Designing a nanobody against a SpoVG family protein

The target is a septation protein of the SpoVG family, from Planctomycetota.

Target sequence: MIDLTDLRFTSAPPHLRASGLLGWVRFVTLDGLVIDGVGVRRTREGIFALSFPERTSRDGTRHAIVRPVDDRTRREIEDAVFDALDIDPEEVQP

Starting nanobody, numbered sequentially along the chain: QVQLVESGGGLVQVGGSLRLSCVVSGSKITNLEAGWYRQAPGKRREMVADINSDGRTTYAGSVKGRFTISRDNAKKTSYLQMNNVKPEDTGVYYCRLNLVGSYWGQGTQVTVSS

Here is the predicted structure of the unmutated complex.
């Protein structure tokens, strides 16, 4: 299963936080990969999600650099990250 | 739940030194974004020192060269070393932690006496 260590968080500046981008996380997988630049986002409905890094081709097409292999894996990563950030992902803000 | 507990405040003579500590509980983040603020009687709360996630520090002009912010990420603790204190340094000192939200301590009194 996913084992994340050395979690680090960098706050986004106020104008980005107002648009829902709260900051970025960096973590290390059990196998020793550093995954950096993972966005921490909050929707208008108060739902938190991770935004994994992408690159944009010259033709405008977006390609994932790294992403969870499936929804279960995404949830496991999010649960670990949100716990470290003191976020309750089941709590929906009005 | 993230909680911040300040310690180290008290009475200090002009020209003396004091070290404030802020222990963070409830977070697993290894590189704290922390700060120290102060409020003198009748004045607004002001930033004293900040340390960001990559360790860069920023200071208010009035304390630059005299105060040093540092942290021990293993202990989840930030520090404010106050050297060569002046009467105008008197006030309540608050630690701050930035995660998704901002967290504040309850404050610790520092009084500089002649």
């Amino acid at each position: 299963m996913i084992d994340l260590t050395d979690l680090r968080f960098t706050s986004a500046p106020p104008h980005l936080r107002a648009s829902g981008l709260l900051g970025w996380v960096r973590f290390v997988t059990l196998d020793g990969l550093v995954i950096d630049g993972v966005g921490v986002r909050r929707t208008r409905e108060g739902i938190f999600a991770l935004s994994f890094p992408e690159r944009t081709s010259r033709d405008g097409t977006r390609h994932a650099i790294v992403r969870p292999v499936d929804d279960r894996t995404r949830r496991e990563i999010e649960d670990a990250v949100f716990d470290a950030l003191d976020i309750d992902p089941e709590e929906v803000q009005p | 739940q993230v909680q911040l507990v300040e310690s180290g405040g008290g009475l200090v003579q002009v020209g003396g030194s004091l070290r404030l500590s802020c222990v963070v509980s409830g977070s697993k983040i290894t590189n704290l974004e922390a700060g120290w603020y102060r409020q003198a009687p009748g004045k607004r709360r002001e930033m004293v020192a900040d340390i960001n996630s990559d360790g860069r520090t920023t200071y208010a002009g009035s304390v630059k060269g005299r105060f040093t912010i540092s942290r021990d990420n293993a202990k989840k603790t930030s520090y404010l070393q106050m050297n060569n204190v002046k009467p105008e340094d008197t006030g309540v000192y608050y630690c701050r932690l930035n995660l998704v939200g901002s967290y504040w301590g309850q404050g610790t009194q520092v009084t500089v006496s002649s």

All structures and binding effects described here are computed predictions, and none comes from a measurement.

As a variant of the starting design, V100I is predicted to be a stronger binder of the target. Val100, in the binder's CDR3, rests against the target's Leu85 and Ile87 and makes a backbone hydrogen bond to Arg17. Isoleucine keeps these contacts and also reaches the target's Phe9, Leu22 and Phe48. Its extra carbon probably fills this hydrophobic patch better, outweighing the loss of a salt bridge from binder Lys28 to target Asp83. This mutant becomes the current lead.

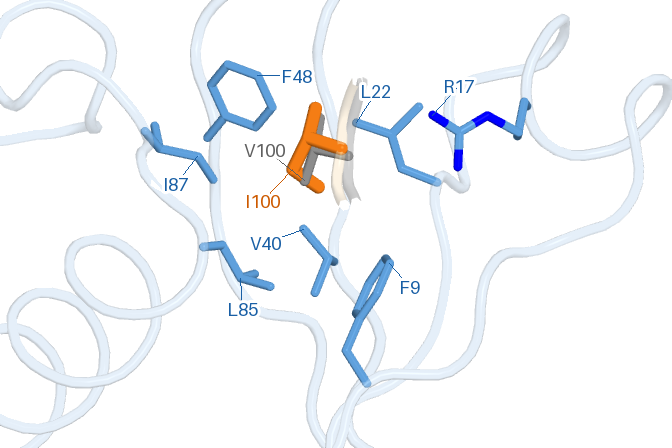
V100I with target Phe9, Arg17, Leu22, Phe48, Leu85 and Ile87, showing the old side chain in gray, the new one in orange and target residues in blue. The close-ups each come from a single predicted structure, whose polar contacts are dashed; the description keeps to bonds found in a majority of the models.

For N31S with S53L, the computed call is much worse binding. In the lead, Asn31 of CDR1 lies against the target's Arg8 and hydrogen-bonds to the backbone of Phe9, while Ser53 of CDR2 hydrogen-bonds to target Thr10. Serine has a shorter reach than asparagine, and a leucine side chain cannot hydrogen-bond. The mutant has no reliable modelled complex, and we cannot separate the two effects.

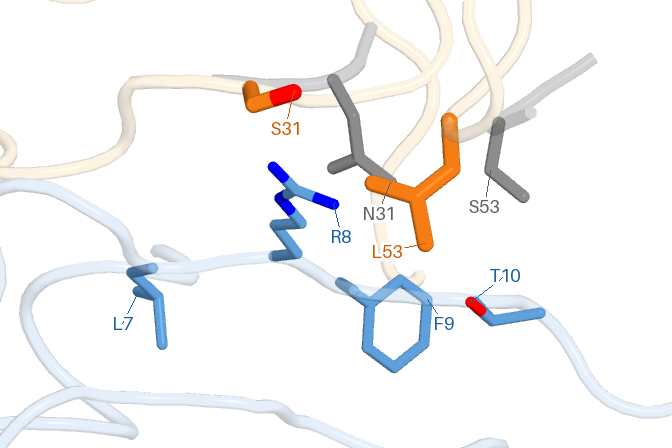
N31S and S53L with target Leu7, Arg8, Phe9 and Thr10.

There is reason to expect that I29M makes binding weaker. The binder's Ile29, in CDR1, nestles among the target's Leu7, Arg8, Phe9, Ala84 and Leu85. Methionine keeps all of these but Ala84, and binder Ser27 loses its hydrogen bond to the Ala84 backbone. A flexible, unbranched chain may fit this site less snugly.

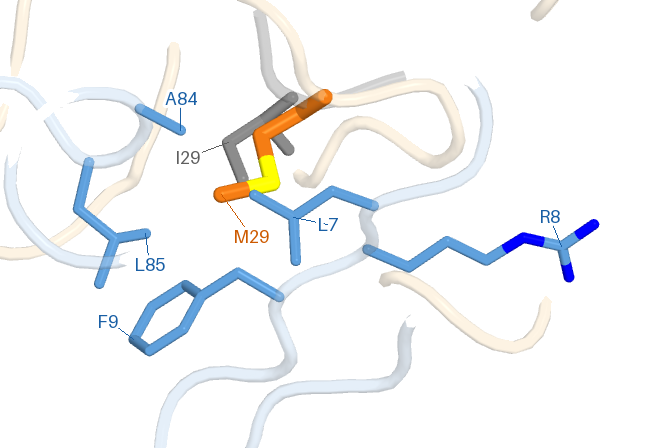
I29M with target Leu7, Arg8, Phe9, Ala84 and Leu85.

In our computational screen, I29L is predicted to weaken binding. Leucine also gives up the target's Ala84 while keeping the other contacts, and a new hydrogen bond from binder Asn98 to target Ser11 does not compensate. Leucine and isoleucine are isomers, so the site appears to select for shape as well as hydrophobicity. Ile29 stays.

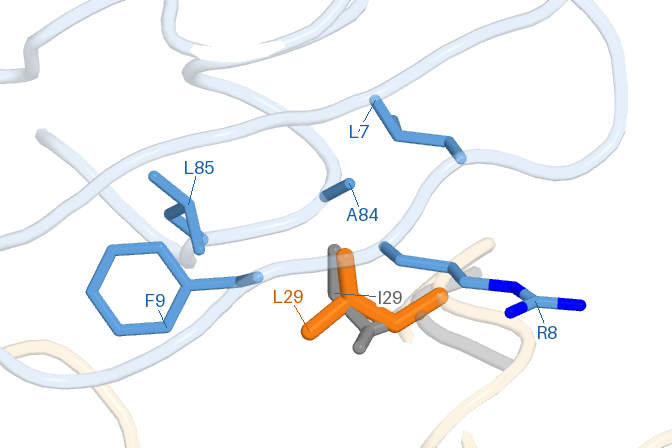
I29L with target Leu7, Arg8, Phe9, Ala84 and Leu85.

The bottom line on S53H with L99Y is far poorer predicted binding. The binder's Ser53 bonds to target Thr10, and its Leu99, in CDR3, leans on target Leu85. Both mutations introduce bulky rings, which could crowd the interface, but no dependable binding geometry emerges in which to check either.

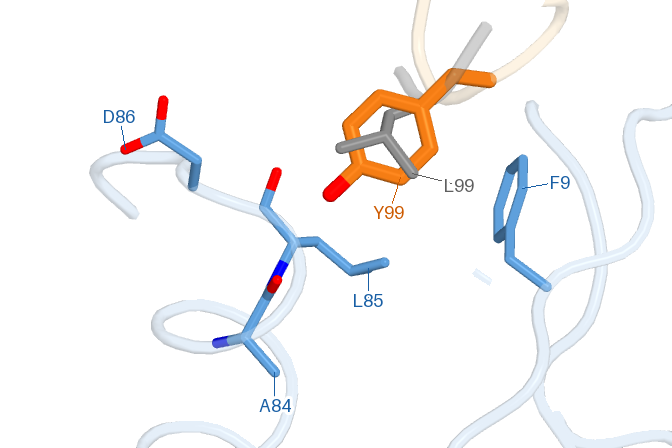
L99Y with target Phe9, Ala84, Leu85 and Asp86.

As a variant of the current lead, T30Y with S53L is predicted to be a much weaker binder. Thr30, in CDR1, hydrogen-bonds to the target's Asp6 and to the backbone of Leu7. The mutations remove its small hydroxyl-bearing side chain along with that of binder Ser53, and the complex can no longer be modelled with confidence. Every mutant so far that replaces Ser53 has fared badly, which casts suspicion on that position without isolating it.

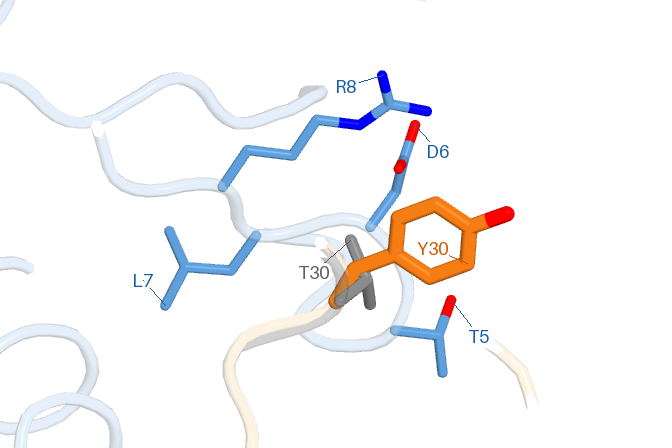
T30Y with target Thr5, Asp6, Leu7 and Arg8.

For L99G with I100V, the computed call is much worse binding. Both CDR3 residues normally touch the target's Leu85, and the mutant has no trustworthy placement on the target. Valine at 100 did support a complex in the starting design, so glycine at 99 is the likelier cause of the collapse. It removes a hydrophobic side chain and may also loosen the loop.

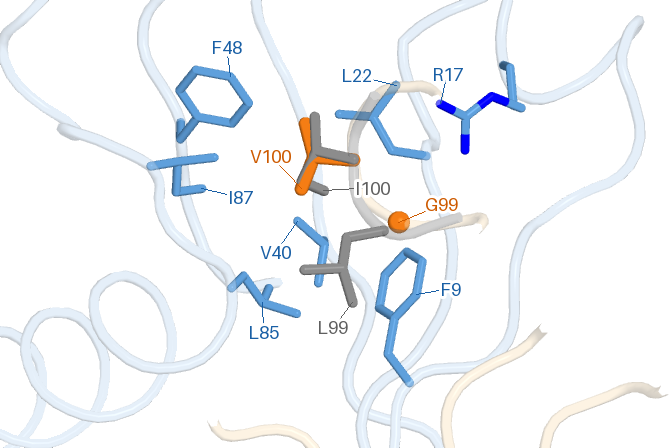
L99G and I100V with target Phe9, Arg17, Leu22, Phe48, Leu85 and Ile87.

There is reason to expect that N31R with Y103R makes binding far weaker. The binder's Asn31 sits against target Arg8, where another arginine could be repelled. Its Tyr103, in CDR3, touches and hydrogen-bonds to target Asp86, which in principle could welcome a positive charge. With no convincing complex to inspect, neither idea can be confirmed.

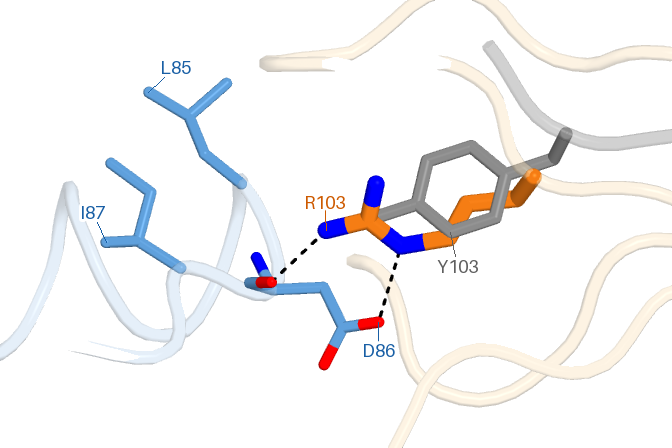
Y103R with target Leu85, Asp86 and Ile87.

In our computational screen, L99A with G101S is predicted to weaken binding. At binder position 99, alanine touches the target's Phe9 instead of Leu85. Gly101 of CDR3 only grazes target Arg17, and serine finds no lasting partner. Binder Ile29 also loses target Leu7 and Arg8, so the interface may shift as a whole, with neither mutation singled out.

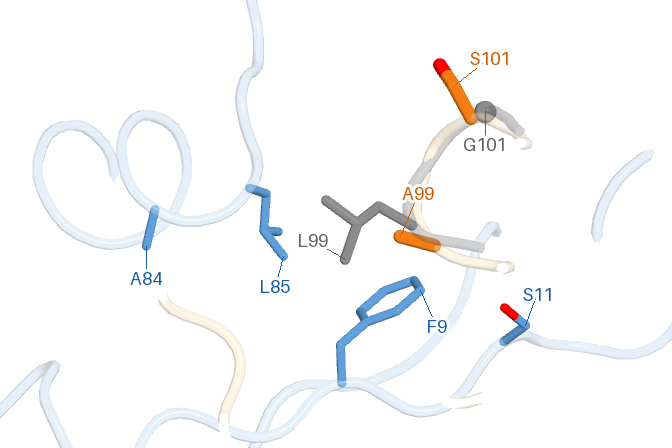
L99A and G101S with target Phe9, Ser11, Ala84 and Leu85.

The bottom line on N31E is poorer predicted binding. Glutamate forms a salt bridge with the target's Arg8, but gives up the hydrogen bond that Asn31 makes to the Phe9 backbone. Nearby, binder Ile29 loses target Phe9 and Ala84. Asparagine's amide can donate a hydrogen bond and a carboxylate cannot, and that link to the target's strand seems to be worth more than a charge pair.

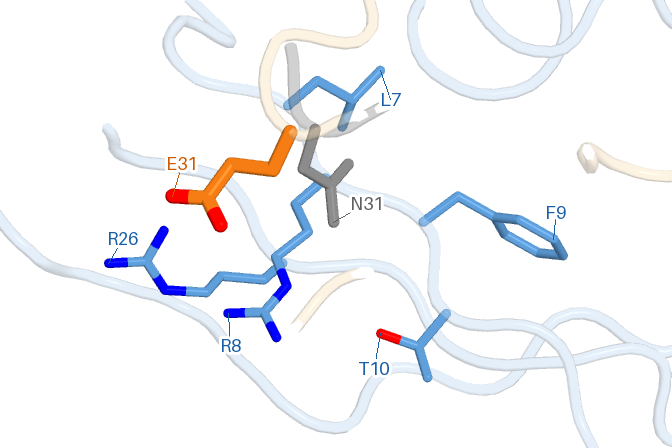
N31E with target Leu7, Arg8, Phe9, Thr10 and Arg26.

As a variant of the current lead, Y103L is predicted to be a weaker binder. The binder's Tyr103 both rests on and hydrogen-bonds to target Asp86, whereas leucine hardly reaches it. A shorter, purely nonpolar side chain has little to offer a carboxylate, which probably explains the decline.

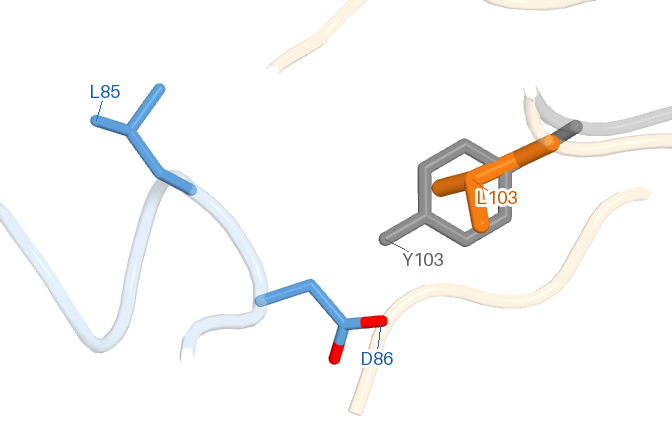
Y103L with target Leu85 and Asp86.

For T30Y with G101R, the computed call is better binding. Binder Tyr30 keeps the backbone-to-backbone hydrogen bond with target Leu7 and trades threonine's other contacts for one with Arg8. Where Gly101 made almost no contact, Arg101 forms a salt bridge with target Asp86 and a hydrogen bond to its backbone. The bridge from binder Lys28 to target Asp83 also returns. We cannot divide the credit, but tyrosine at 30 is evidently tolerated, which points to S53L in the earlier pairing. Both mutations enter the current lead.

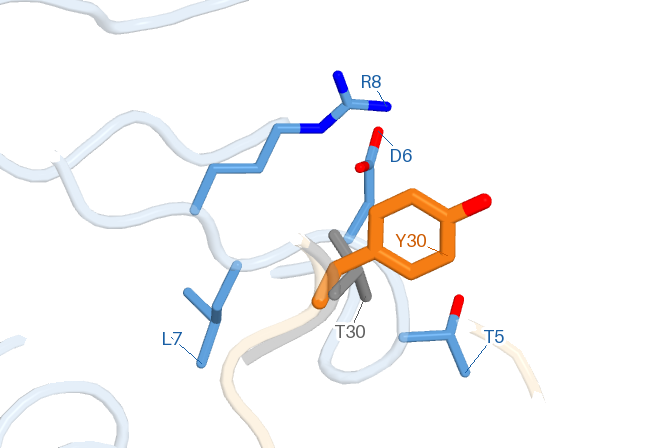
T30Y with target Thr5, Asp6, Leu7 and Arg8.

There is reason to expect that K28L with N98L makes binding far weaker. In CDR1, Leu28 still touches the target's Ala84 but cannot form lysine's salt bridge with Asp83. In CDR3, Leu98 replaces asparagine's hydrogen bond to target Ser11 with a nonpolar contact. Binder Ser27 and Glu33 also lose hydrogen bonds to the target backbone, so the disturbance spreads beyond the mutated pair.

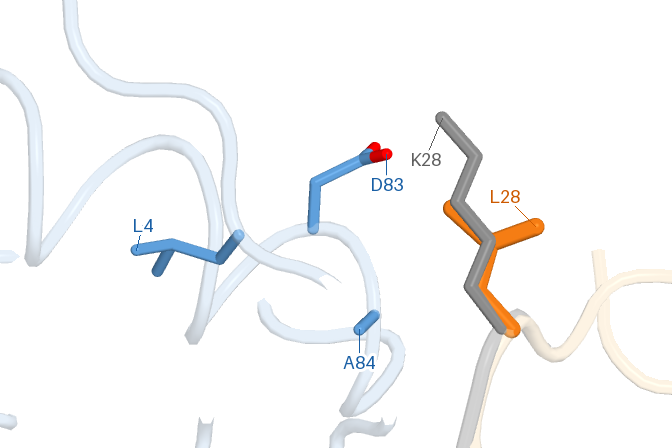
K28L with target Leu4, Asp83 and Ala84.

In our computational screen, K28L with I29V is predicted to weaken binding greatly. Binder Leu28 again lacks the bridge to target Asp83. The smaller Val29 retains only target Phe9, losing Leu7, Arg8, Ala84 and Leu85. This agrees with a preference for isoleucine at 29, although K28L, common to this mutant and the previous one, is also suspect.

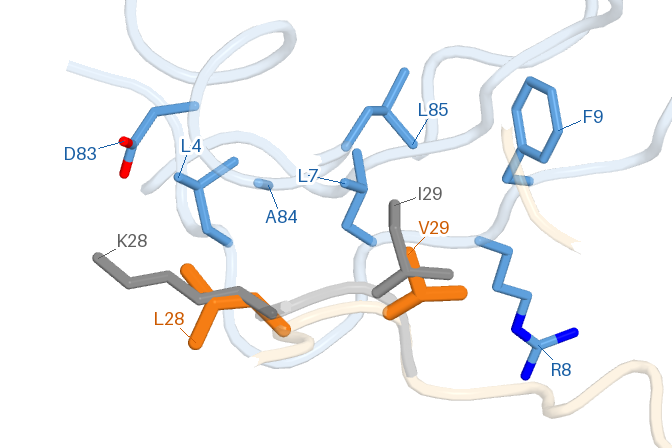
K28L and I29V with target Leu7, Arg8, Phe9, Asp83, Ala84 and Leu85.

The bottom line on E33D with I100Y is far poorer predicted binding. Glu33, in CDR1, hydrogen-bonds to both the side chain and the backbone of target Ser11. Aspartate, one carbon shorter, holds no stable contact. Binder Tyr100 keeps the target's Arg17, Leu22, Phe48 and Ile87 but loses Phe9 and Leu85. Too little reach at one position and too much bulk at the other could both contribute.

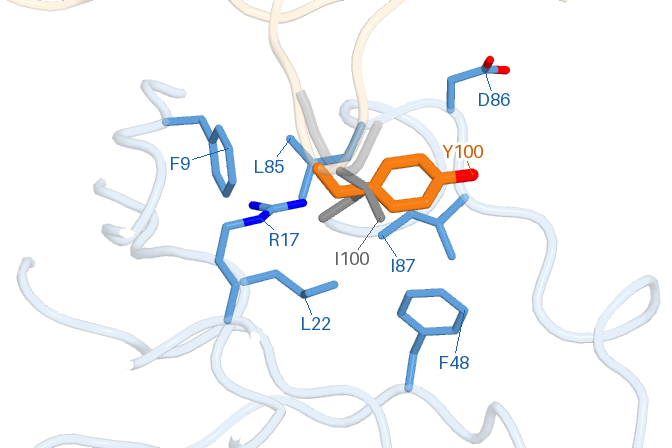
I100Y with target Phe9, Arg17, Leu22, Phe48, Leu85 and Ile87.

As a variant of the current lead, S27T with N98L is predicted to be a stronger binder. Thr27, in CDR1, preserves serine's hydrogen bond to the backbone of target Ala84, and binder Leu98 again lies against target Ser11 in place of a hydrogen bond. The contacts do not readily explain the gain. Since N98L is tolerated here, K28L looks the more harmful partner in their earlier pairing. Yet Lys28 loses its bridge to target Asp83 in this mutant too, so that bridge alone cannot account for the harm. Both mutations join the current lead.

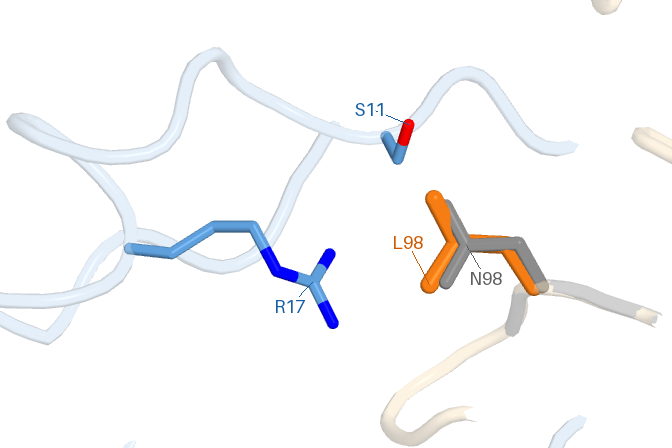
N98L with target Ser11 and Arg17.

For Y30W with L98M, the computed call is worse binding. Binder Trp30 makes the same contacts as tyrosine, with target Leu7 and Arg8. Met98 keeps target Ser11 and extends to Arg17, while neighboring binder Leu99 loses a backbone hydrogen bond to Arg17. That loss may matter, but we cannot assign the result to either mutation.

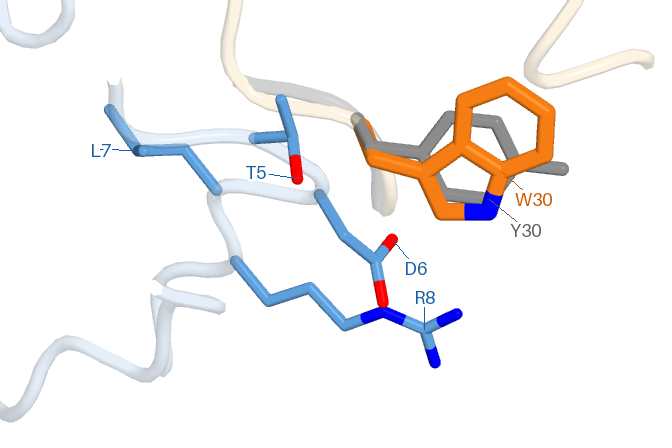
Y30W with target Thr5, Asp6, Leu7 and Arg8.

There is reason to expect that N31E with E33K makes binding far weaker. These mutations replace the binder residues that hydrogen-bond to target Phe9 and Ser11, and no credible complex is found. N31E alone was unfavorable in an earlier lead but still gave a defined interface. The charge reversal at 33 therefore probably adds damage, as lysine cannot accept hydrogen bonds the way glutamate does.

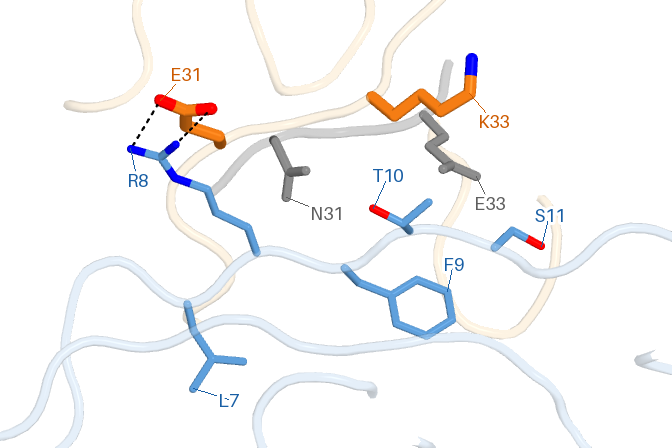
N31E and E33K with target Leu7, Arg8, Phe9, Thr10 and Ser11.

In our computational screen, N31F is predicted to weaken binding greatly. Phenylalanine still lies against the target's Arg8 but cannot hydrogen-bond to the Phe9 backbone. Binder Ser53 loses close contact with target Thr10, and Ile100 with Leu85, and new nonpolar contacts elsewhere do not compensate. As with glutamate, the missing bond to the strand is a plausible cause, so Asn31 stays.

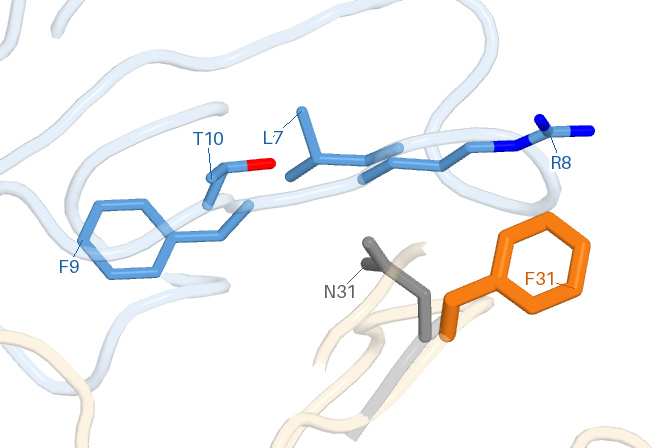
N31F with target Leu7, Arg8, Phe9 and Thr10.

The best design overall carries S27T, T30Y, N98L, V100I and G101R. It is predicted to bind far better than the starting nanobody, and its interface is modelled with confidence.

Final sequence: QVQLVESGGGLVQVGGSLRLSCVVSGTKIYNLEAGWYRQAPGKRREMVADINSDGRTTYAGSVKGRFTISRDNAKKTSYLQMNNVKPEDTGVYYCRLLLIRSYWGQGTQVTVSS

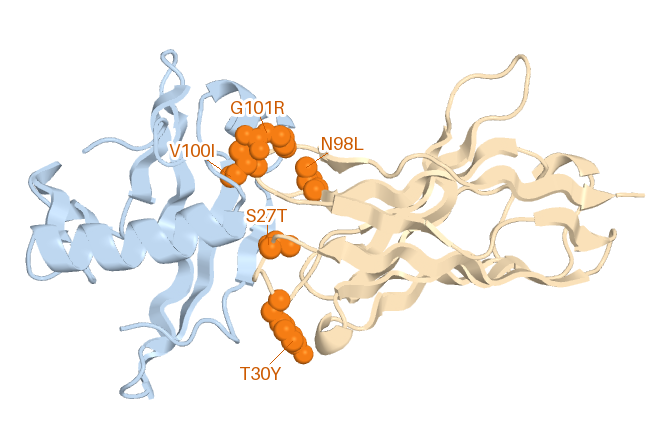
The whole final complex, with the target in pale blue, the binder in pale orange and side chains that differ from the start as orange spheres.

Along the target's stretch from Leu7 to Ser11, the predictions favor well-placed hydrogen bonds. These come from the binder's backbone at 30, where tyrosine also rests on target Arg8, and from an amide at 31, a small hydroxyl at 53 and a full-length glutamate at 33. The evidence is clearest for Asn31, since positions 33 and 53 change only in paired mutations.

On the target's nonpolar surface, the predictions favor isoleucine at binder position 29, against Leu7, Phe9, Ala84 and Leu85, and at 100, against Leu22, Phe48, Leu85 and Ile87. The binder's backbone at 99 and 100 holds target Arg17, with leucines at 98 and 99. Target Asp86 is well served by polar partners, binder Arg101 and Tyr103, and the backbone of target Ala84 by a hydroxyl at 27.

The predictions argue against reshaping Ile29, replacing Asn31 with a charged or aromatic residue, and putting leucine at 103. With less certainty, they also disfavor leucine at 28, shortening or reversing the charge of Glu33, bulk at 53, shrinking Leu99 and an aromatic ring at 99 or 100.